Nanobody variants modelled against the bacterial ATP synthase epsilon chain

The target was the bacterial ATP synthase epsilon chain, with this sequence: MAEAKKTIHLELITPSEIAIHRDVYSIIAPGIDGYLGILPGHTNLITSLKPGKLILKFGEEEKVLRIGSGYLEVTPAQVILLTEFVKVSEEEREEMEKWAIEYEPHE

The starting binder was this nanobody, numbered sequentially along its chain: QWQLVESGGGLVQAGGSLRLSCTASGFTISGAYLGWYRQTAGNEREWVAFINSGGNALYADSVKGRFTISRDNAKNTVYLQMNSLKPEDTAVYYCAAFDTAERRLSWGQGTPVTVSS

Predicted complex (target, then binder):
């Protein structure tokens, strides 16, 4: 099966850091009016987020993060997500490095 | 060099108001995402307010209805109007800018705010 050719550039920002900085295939975010699905080519969007699950698809995997209240902006170039915190399950802590490394200089 | 400089902090009685300013130099804020954060001793910085390039704002629950973030692109300045201040608002307040083109998070040096009871 041909894999998707397009991605979305995600910048996820918390008070202490730019926590995620990578291309993903899709984003599912907890909007104030319900979950939002963002795919490549999504129209411009500005919305508030409530605490909940953030779901990111990259490669064959989906990753589920818990975020606080936040702000989501979709532009043609990127998605900016500001949130109070990002929490990962203990199971996913081991894989957090993979999300940061793929699109940033190592070390 | 990118710089953010906060001002307007000080000592104020509970119930009072302060207006913080943060002026950028070395870049324009017109396309930037801007925020205010605060920090007390021994704790991590707490997000207070955020404003996007189009002027849409979001607030932490603890300040909603009391604080207002705004931006004046012509003056290259972001503001935080703080009303109905409480002793728990005592902190060092920092402004921050996120430049989407450079993927850079810049901080100011901070301005202390003390709210006495």
């Amino acid at each position: 099966m041909a894999e998707a050719k397009k991605t979305i550039h995600l910048e996820l920002i918390t008070p202490s850091e730019i926590a995620i900085h990578r291309d993903v295939y899709s984003i599912i975010a907890p909007g104030i009016d319900g979950y939002l699905g963002i795919l490549p080519g999504h129209t411009n969007l500005i919305t508030s987020l409530k605490p909940g699950k953030l779901i990111l698809k990259f490669g064959e995997e989906e990753k589920v993060l818990r975020i606080g209240s936040g702000y989501l902006e979709v532009t043609p170039a990127q998605v900016i997500l500001l949130t109070e915190f990002v929490k990962v399950s203990e199971e996913e802590r081991e894989e957090m490095e993979k999300w940061a490394i793929e699109y940033e200089p190592h070390e | 060099q990118w710089q953010l400089v906060e001002s307007g902090g000080g000592l104020v009685q509970a119930g009072g108001s302060l207006r913080l300013s943060c002026t950028a130099s070395g870049f324009t804020i017109s396309g930037a995402y801007l925020g205010w954060y605060r920090q007390t001793a021994g704790n991590e910085r707490e997000w207070v307010a955020f404003i996007n390039s189009g002027g849409n704002a979001l607030y932490a629950d603890s300040v909603k209805g009391r604080f207002t973030i705004s931006r004046d692109n012509a003056k290259n300045t972001v503001y935080l109007q703080m009303n109905s201040l409480k002793p728990e608002d005592t902190a060092v307040y920092y402004c921050a800018a996120f430049d989407t083109a450079e993927r850079r998070l810049s901080w100011g040096q901070g301005t202390p705010v003390t709210v006495s009871s």

All structures and binding outcomes are model predictions, and experiments might show something different.

Round 1 changed phenylalanine 98 to isoleucine in the binder's CDR3, and the variant ranked about level with the start. Phe98 had rested against Glu11, Ile13 and Ile80 on the target's strands. The model could not place the isoleucine variant reliably, so its contacts could not explain the tie, which was weak evidence that isoleucine could do the ring's job. The starting sequence remained the working design.

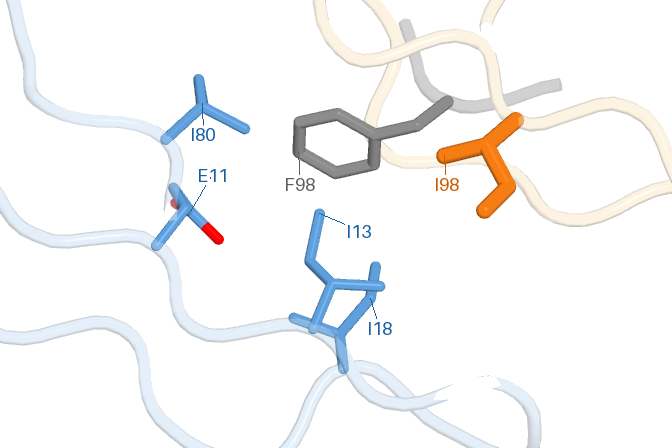
Phenylalanine 98 to isoleucine, with the old side chain in gray, the new one in orange, and target residues Glu11, Ile13, Ile18 and Ile80 in blue. Throughout, dashed lines are the polar contacts of just the one model drawn; a bond that most other predictions lack is treated as absent in the text.

In round 2, the edit was leucine 58 to valine in CDR2, and the modelled interface improved. Leu58 had touched only the target's Tyr71, whereas Val58 met both Tyr71 and Thr47. Elsewhere, the binder's Trp47 came against target Ser69, its Asn52 formed a hydrogen bond to target Glu73, and its Tyr59 made a backbone hydrogen bond with target Ser48. A shorter nonpolar side chain, branched close to the backbone, may have let this part of the binder settle better against the target's strands. Val58 was carried forward.

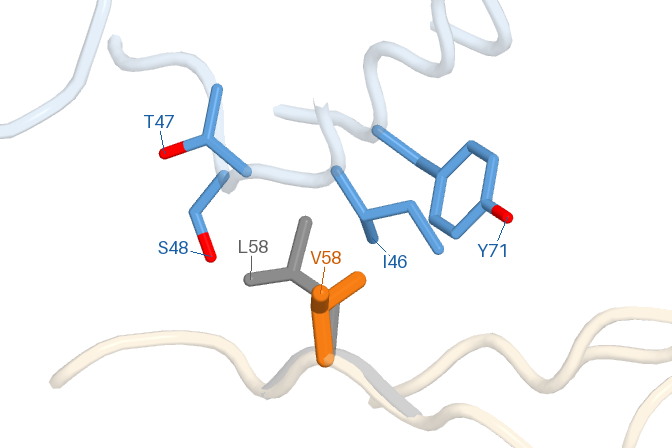
Leucine 58 to valine, with the old binder laid onto the new pose, beside target Ile46, Thr47, Ser48 and Tyr71.

Round 3 changed the neighbouring CDR2 residue, tyrosine 59 to serine. By the model, this variant was more likely to bind than the working design. The backbone hydrogen bond with target Ser48 disappeared, and Ser59 had no lasting contact with the target, but the binder's Val58 now lay against Ser48. The benefit was therefore probably indirect, with removal of the large ring allowing a small adjustment next door. Ser59 joined Val58 in the working design.

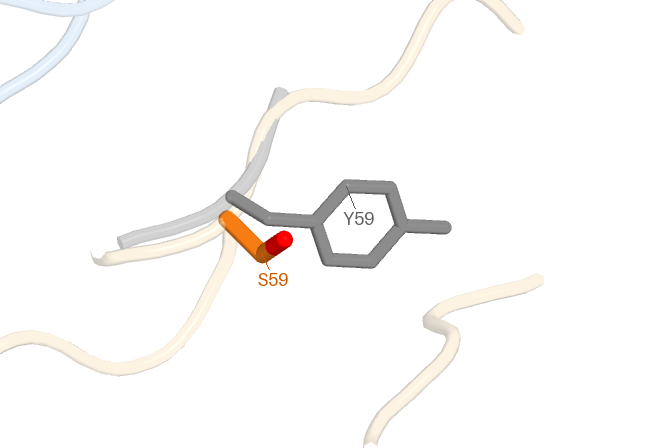
Tyrosine 59 to serine, with no target residue near enough to be drawn.

In round 4, changing leucine 105 to phenylalanine in CDR3 gave a variant that ranked far lower. Both side chains lay against Pro15 in a target loop, so the contacts did not account for the drop. One possibility was that a broad, rigid ring fitted this spot less easily than an aliphatic chain. Leu105 was retained.

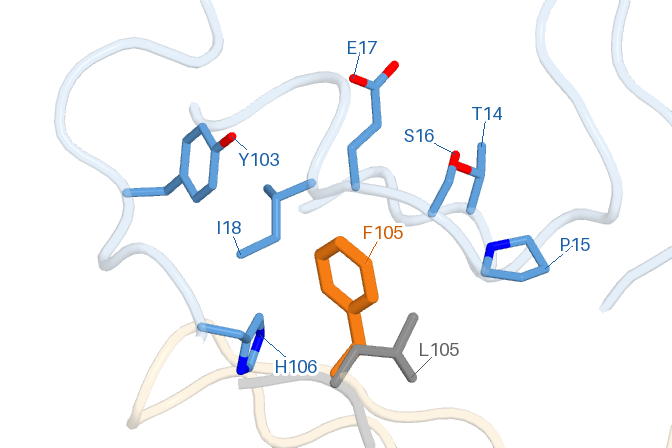
Leucine 105 to phenylalanine, shown with the target segment from Thr14 to Ile18.

Round 5 changed phenylalanine 98 to arginine in CDR3, and the modelled interface deteriorated sharply. In the working design, Phe98 now sat against the target's Ile13 and Ile18. Arg98 still touched Ile13 and formed a salt bridge with target Glu11, but no longer reached Ile18. The new charge pair apparently did not compensate for poorer coverage of these hydrophobic side chains, and the edit was dropped.

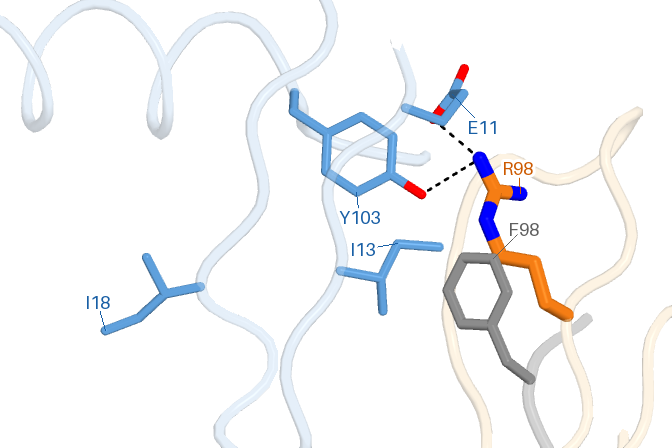
Phenylalanine 98 to arginine, near target Glu11, Ile13 and Ile18.

The edit in round 6 was asparagine 56 to aspartate in CDR2, which left the ranking essentially unchanged. Each residue leaned on the target's Ile46. The two side chains are nearly the same shape, and the result suggested that this contact was indifferent to the added negative charge. The working design kept Asn56.

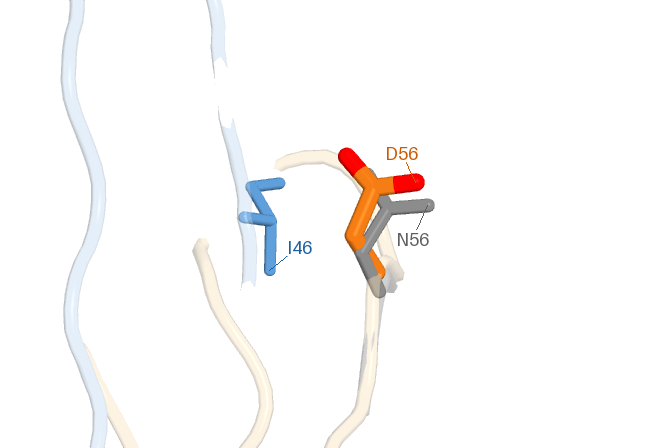
Asparagine 56 to aspartate, beside target Ile46.

Round 7 changed phenylalanine 50 to threonine in CDR2, and the variant was superior by the score. Although much smaller, Thr50 preserved the contacts that Phe50 had made with the target's Tyr71 and Leu82. In the binder's framework, Trp47 gained a contact with target Tyr71, while Tyr37 lost its contact with target Glu84. Removing the phenyl ring plausibly made room for the tryptophan to meet Tyr71, an aromatic pairing that may have outweighed the loss. Thr50 was carried forward with Val58 and Ser59.

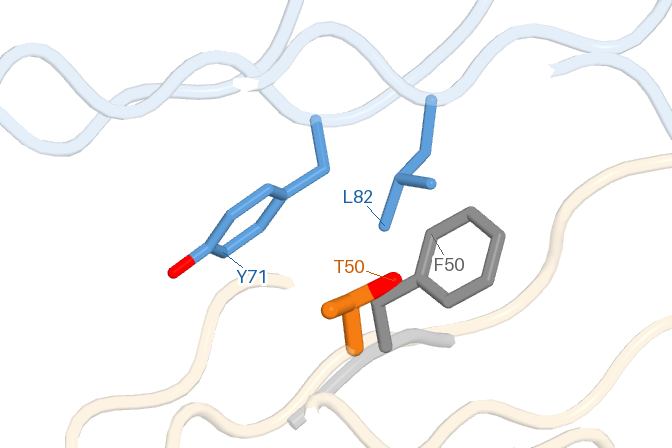
Phenylalanine 50 to threonine, with target Tyr71 and Leu82.

In round 8, the edit arginine 103 to tyrosine in CDR3 made the design much less likely to bind, by the model. The binder's Arg103 had formed a salt bridge with target Glu11 and had both touched and hydrogen-bonded to target His21. The tyrosine lay against the target's Glu11, Ile18 and His21 and made a hydrogen bond to Glu11, but the salt bridge and the bond to His21 were gone. Broader contact from a neutral ring seemed a poor substitute for a positive charge facing the glutamate. Arg103 stayed.

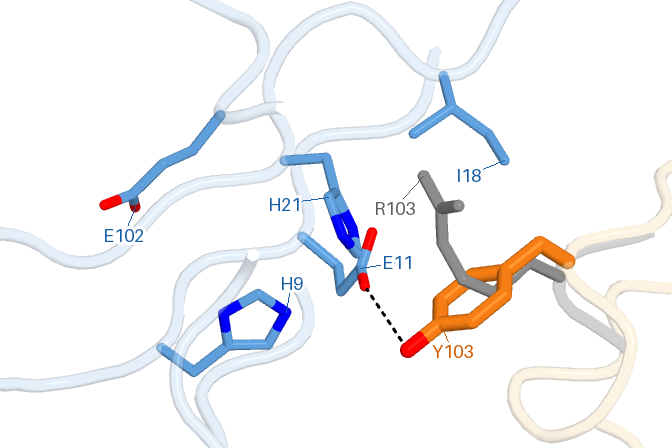
Arginine 103 to tyrosine, among target residues including Glu11, Ile18 and His21.

Round 9 changed threonine 100 to tryptophan, also in CDR3, and the result was far inferior by the score. Thr100 had only grazed the target's Gln78 and Ile80. With tryptophan there, the model found no dependable arrangement of the complex, so no new contacts could be assessed. The large indole may have been too bulky for the space beside that target strand. The edit was not kept.

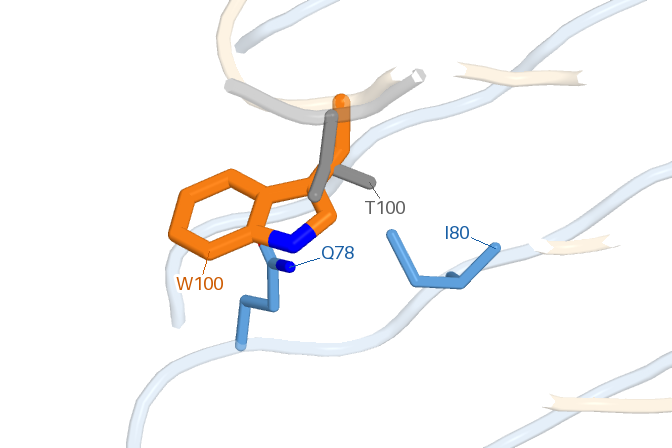
Threonine 100 to tryptophan, next to target Gln78 and Ile80.

In round 10, asparagine 56 to valine in CDR2 produced a variant about as likely to bind as the working design, by the model. Val56 touched target Ile46, just as Asn56 had. A nonpolar side chain is in principle a natural partner for isoleucine, but it reached no further target residue and brought no evident advantage. Asn56 was retained.

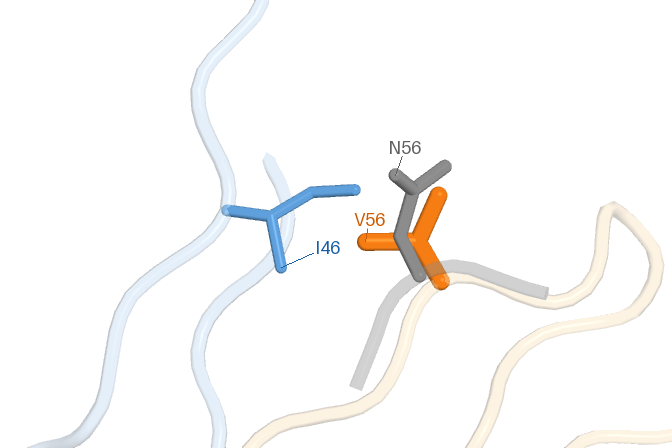
Asparagine 56 to valine, shown with target Ile46.

Round 11 changed asparagine 52 to leucine in CDR2, and the variant ranked much lower. In the working design, Asn52 made only glancing contact with the target's Ile46, Tyr71 and Glu73. The leucine variant could not be positioned on the target with any certainty, leaving the cause unresolved. A small polar amide may have suited the surroundings of the charged Glu73 better than a bulkier hydrocarbon, consistent with the hydrogen bond seen in round 2. Asn52 stayed.

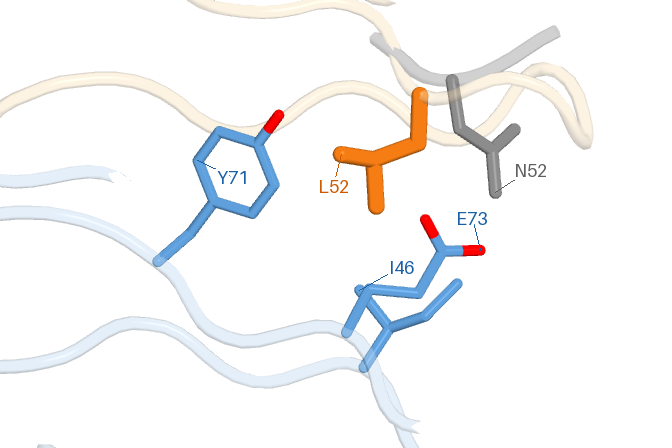
Asparagine 52 to leucine, with target Ile46, Tyr71 and Glu73.

The edit in round 12, asparagine 56 to isoleucine in CDR2, was neither superior nor inferior by the score. Target Ile46 was the only partner before and after. Extending the hydrophobic side chain by a carbon beyond valine thus appeared to add nothing useful, and the working design was unchanged.

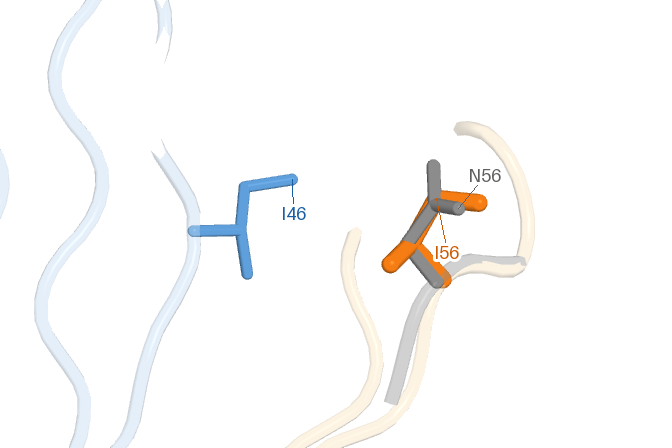
Asparagine 56 to isoleucine, next to target Ile46.

Round 13 changed leucine 105 to methionine in CDR3, and the modelled interface held about steady. Leu105, which by this stage rested on target Ile13, gave way to a side chain lying against target Ser16 and Glu17. The binder's framework residue Arg45 also lost its contact with target Pro15. Taken with round 4, this suggested that a flexible aliphatic chain could find an equivalent resting place where a rigid ring could not. Leu105 was kept.

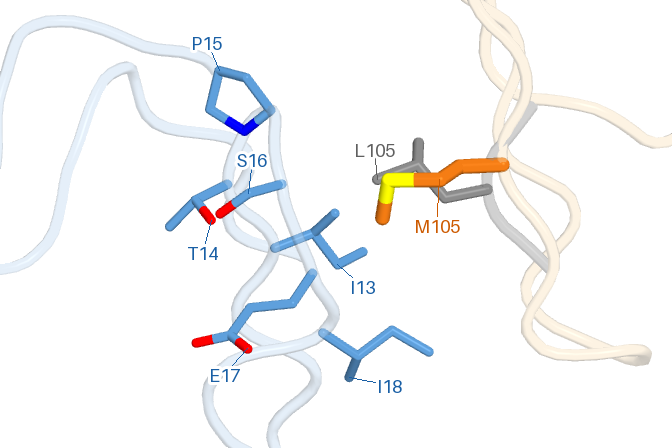
Leucine 105 to methionine, alongside the target segment from Ile13 to Ile18.

In round 14, valine 58 to threonine in CDR2 gave a variant that ranked lower. Val58 had nestled against the target's Thr47, Ser48 and Tyr71. Thr58 kept the Tyr71 contact and hydrogen-bonded to Ser48 but lost Thr47, while the binder's Ser59 gained a backbone hydrogen bond with target Ser48. Since threonine is close to valine in shape, the comparison pointed to polarity: the added hydrogen bonds probably did not repay the lost nonpolar contact and the cost of taking a hydroxyl out of water. Val58 remained.

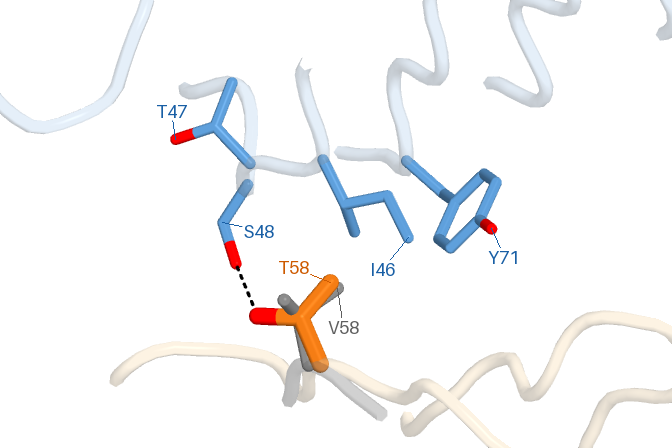
Valine 58 to threonine, with target Ile46, Thr47, Ser48 and Tyr71.

Round 15 changed tyrosine 33 to methionine in CDR1, and the modelled interface deteriorated. Tyr33 had lain against the target's Tyr71, Glu73 and Ile80 and formed a hydrogen bond to Glu73. Met33 touched target Tyr71, Ile80 and Leu82 but did not engage Glu73, and the binder's Arg103 lost its hydrogen bond to target His21. Methionine seemed to satisfy only the hydrophobic part of a surface that also offered a polar partner. Tyr33 was retained.

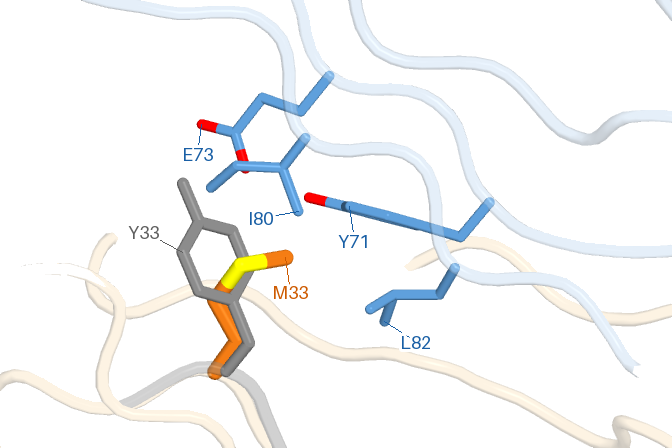
Tyrosine 33 to methionine, near target Tyr71, Glu73, Ile80 and Leu82.

In round 16, the edit was phenylalanine 98 to methionine in CDR3. The variant was far less likely to bind, by the model. Of the target pair Ile13 and Ile18 that Phe98 spanned, Met98 reached only Ile13. Arginine had lost the same contact, which suggested that the missing ring mattered more than the introduction of charge. Isoleucine had tied in round 1, but against an earlier working design and without a reliable structure. Phe98 stayed.

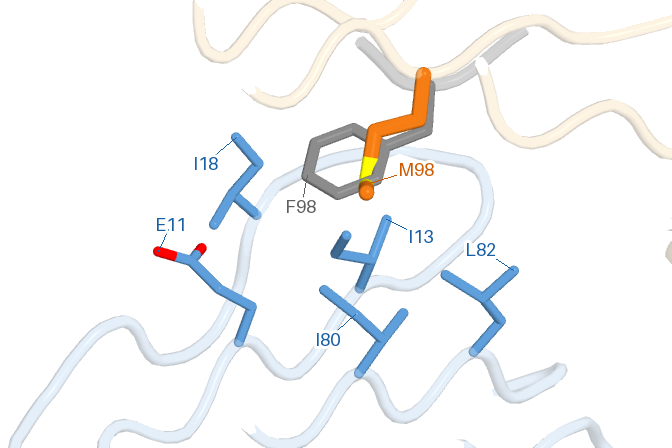
Phenylalanine 98 to methionine, among target Glu11, Ile13, Ile18, Ile80 and Leu82.

Round 17 changed tyrosine 33 to arginine in CDR1, and the variant was inferior by the score. Arg33 kept the contacts with target Tyr71 and Ile80 and replaced the hydrogen bond to Glu73 with a salt bridge. The binder's Asn52 and Phe98 gained contacts with target Glu73 and Leu82, respectively, and its Thr100 hydrogen-bonded to target Gln78. However, the binder's Arg45, Phe98 and Leu105 parted from target Pro15, Ile18 and Ile13, respectively. Accommodating arginine may have shifted the binder away from that nonpolar patch, and the edit was dropped.

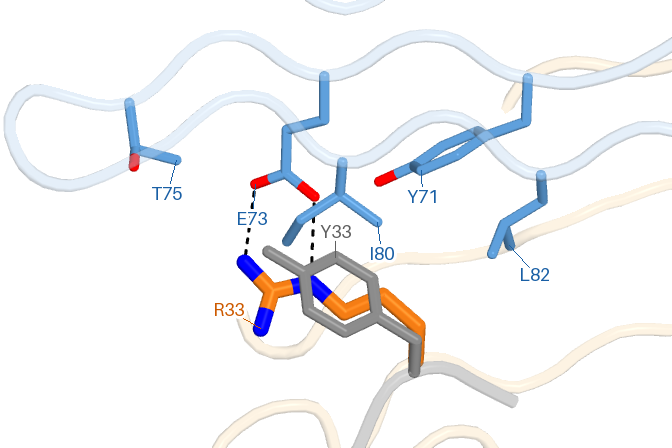
Tyrosine 33 to arginine, with target Tyr71, Glu73, Thr75, Ile80 and Leu82.

In round 18, valine 58 to isoleucine in CDR2 ranked about the same as the working design. Ile58 retained the target's Thr47 and Ser48 as partners and exchanged Tyr71 for Ile46. Together with the leucine and threonine results, this suggested a preference for a side chain that was both nonpolar and branched at its beta carbon, as valine and isoleucine are. Val58 was kept.

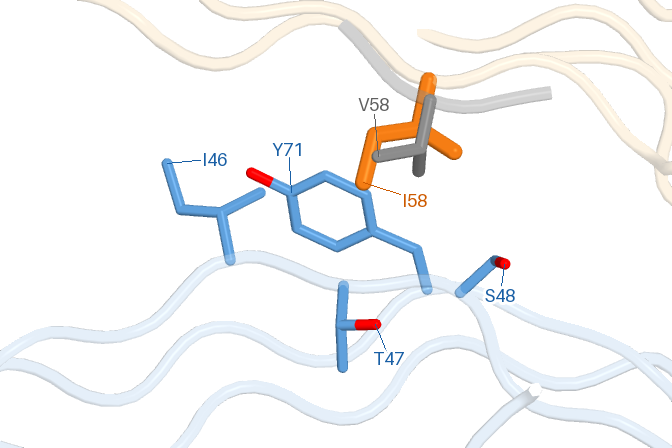
Valine 58 to isoleucine, beside target Ile46, Thr47, Ser48 and Tyr71.

Round 19 changed asparagine 56 to methionine in CDR2, with no appreciable effect on the predicted likelihood of binding. Met56, like Asn56, touched only target Ile46. The binder's Arg103 lost its hydrogen bond to target His21, which hinted that this bond mattered less than its salt bridge. Asn56 remained in the working design.

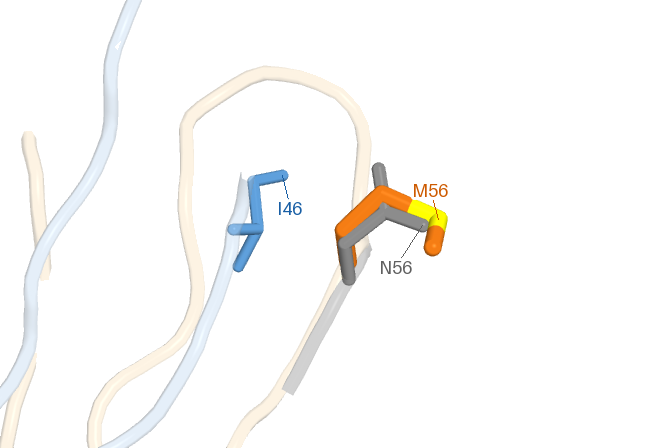
Asparagine 56 to methionine, near target Ile46.

The best design overall was the working design from round 7, which combined leucine 58 to valine, tyrosine 59 to serine and phenylalanine 50 to threonine. It ranked far higher than the start, and its interface was predicted with confidence.

Its sequence was: QWQLVESGGGLVQAGGSLRLSCTASGFTISGAYLGWYRQTAGNEREWVATINSGGNAVSADSVKGRFTISRDNAKNTVYLQMNSLKPEDTAVYYCAAFDTAERRLSWGQGTPVTVSS

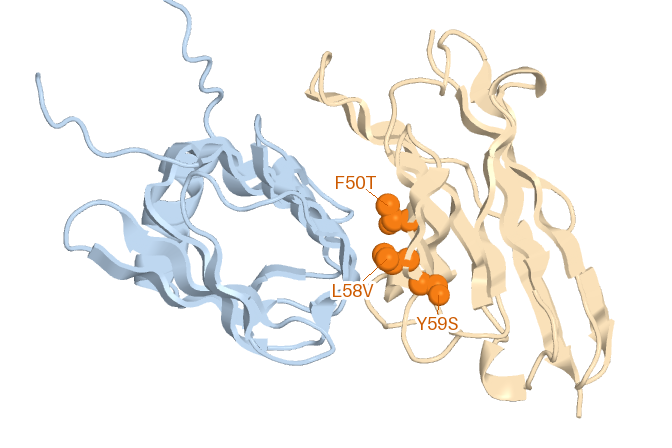
The whole final complex, with the target in pale blue, the binder in pale orange, and the side chains that differ from the start as orange spheres.

Overall, the predictions favored a binder that covered the target's strand surface around Tyr71 with a mixture of aromatic and compact side chains. Tyrosine was preferred at binder position 33, where it combined ring contact with a hydrogen bond to target Glu73. In CDR2, the model favored threonine over phenylalanine at 50, valine or isoleucine at 58, and serine over tyrosine at 59. The binder's framework contributed too, although it was never edited: Trp47 lay against target Ser48, Ser69, Gly70, Tyr71 and Glu84, while the binder's Tyr37, Arg45 and Trp107 gathered around target Pro15. In CDR3, the predictions favored phenylalanine at 98 to span target Ile13 and Ile18, arginine at 103 to pair with target Glu11, and leucine or methionine at 105.

The predictions disfavored large rings at binder positions 100 and 105, leucine in place of the polar Asn52, and threonine at 58. They also disfavored giving up the nonpolar contacts of the binder's Tyr33, Val58 or Phe98 in their existing arrangement for a new salt bridge or hydrogen bond. Binder position 56 accepted amide, acidic and hydrophobic side chains about equally, and appeared to be the freest place to vary the sequence.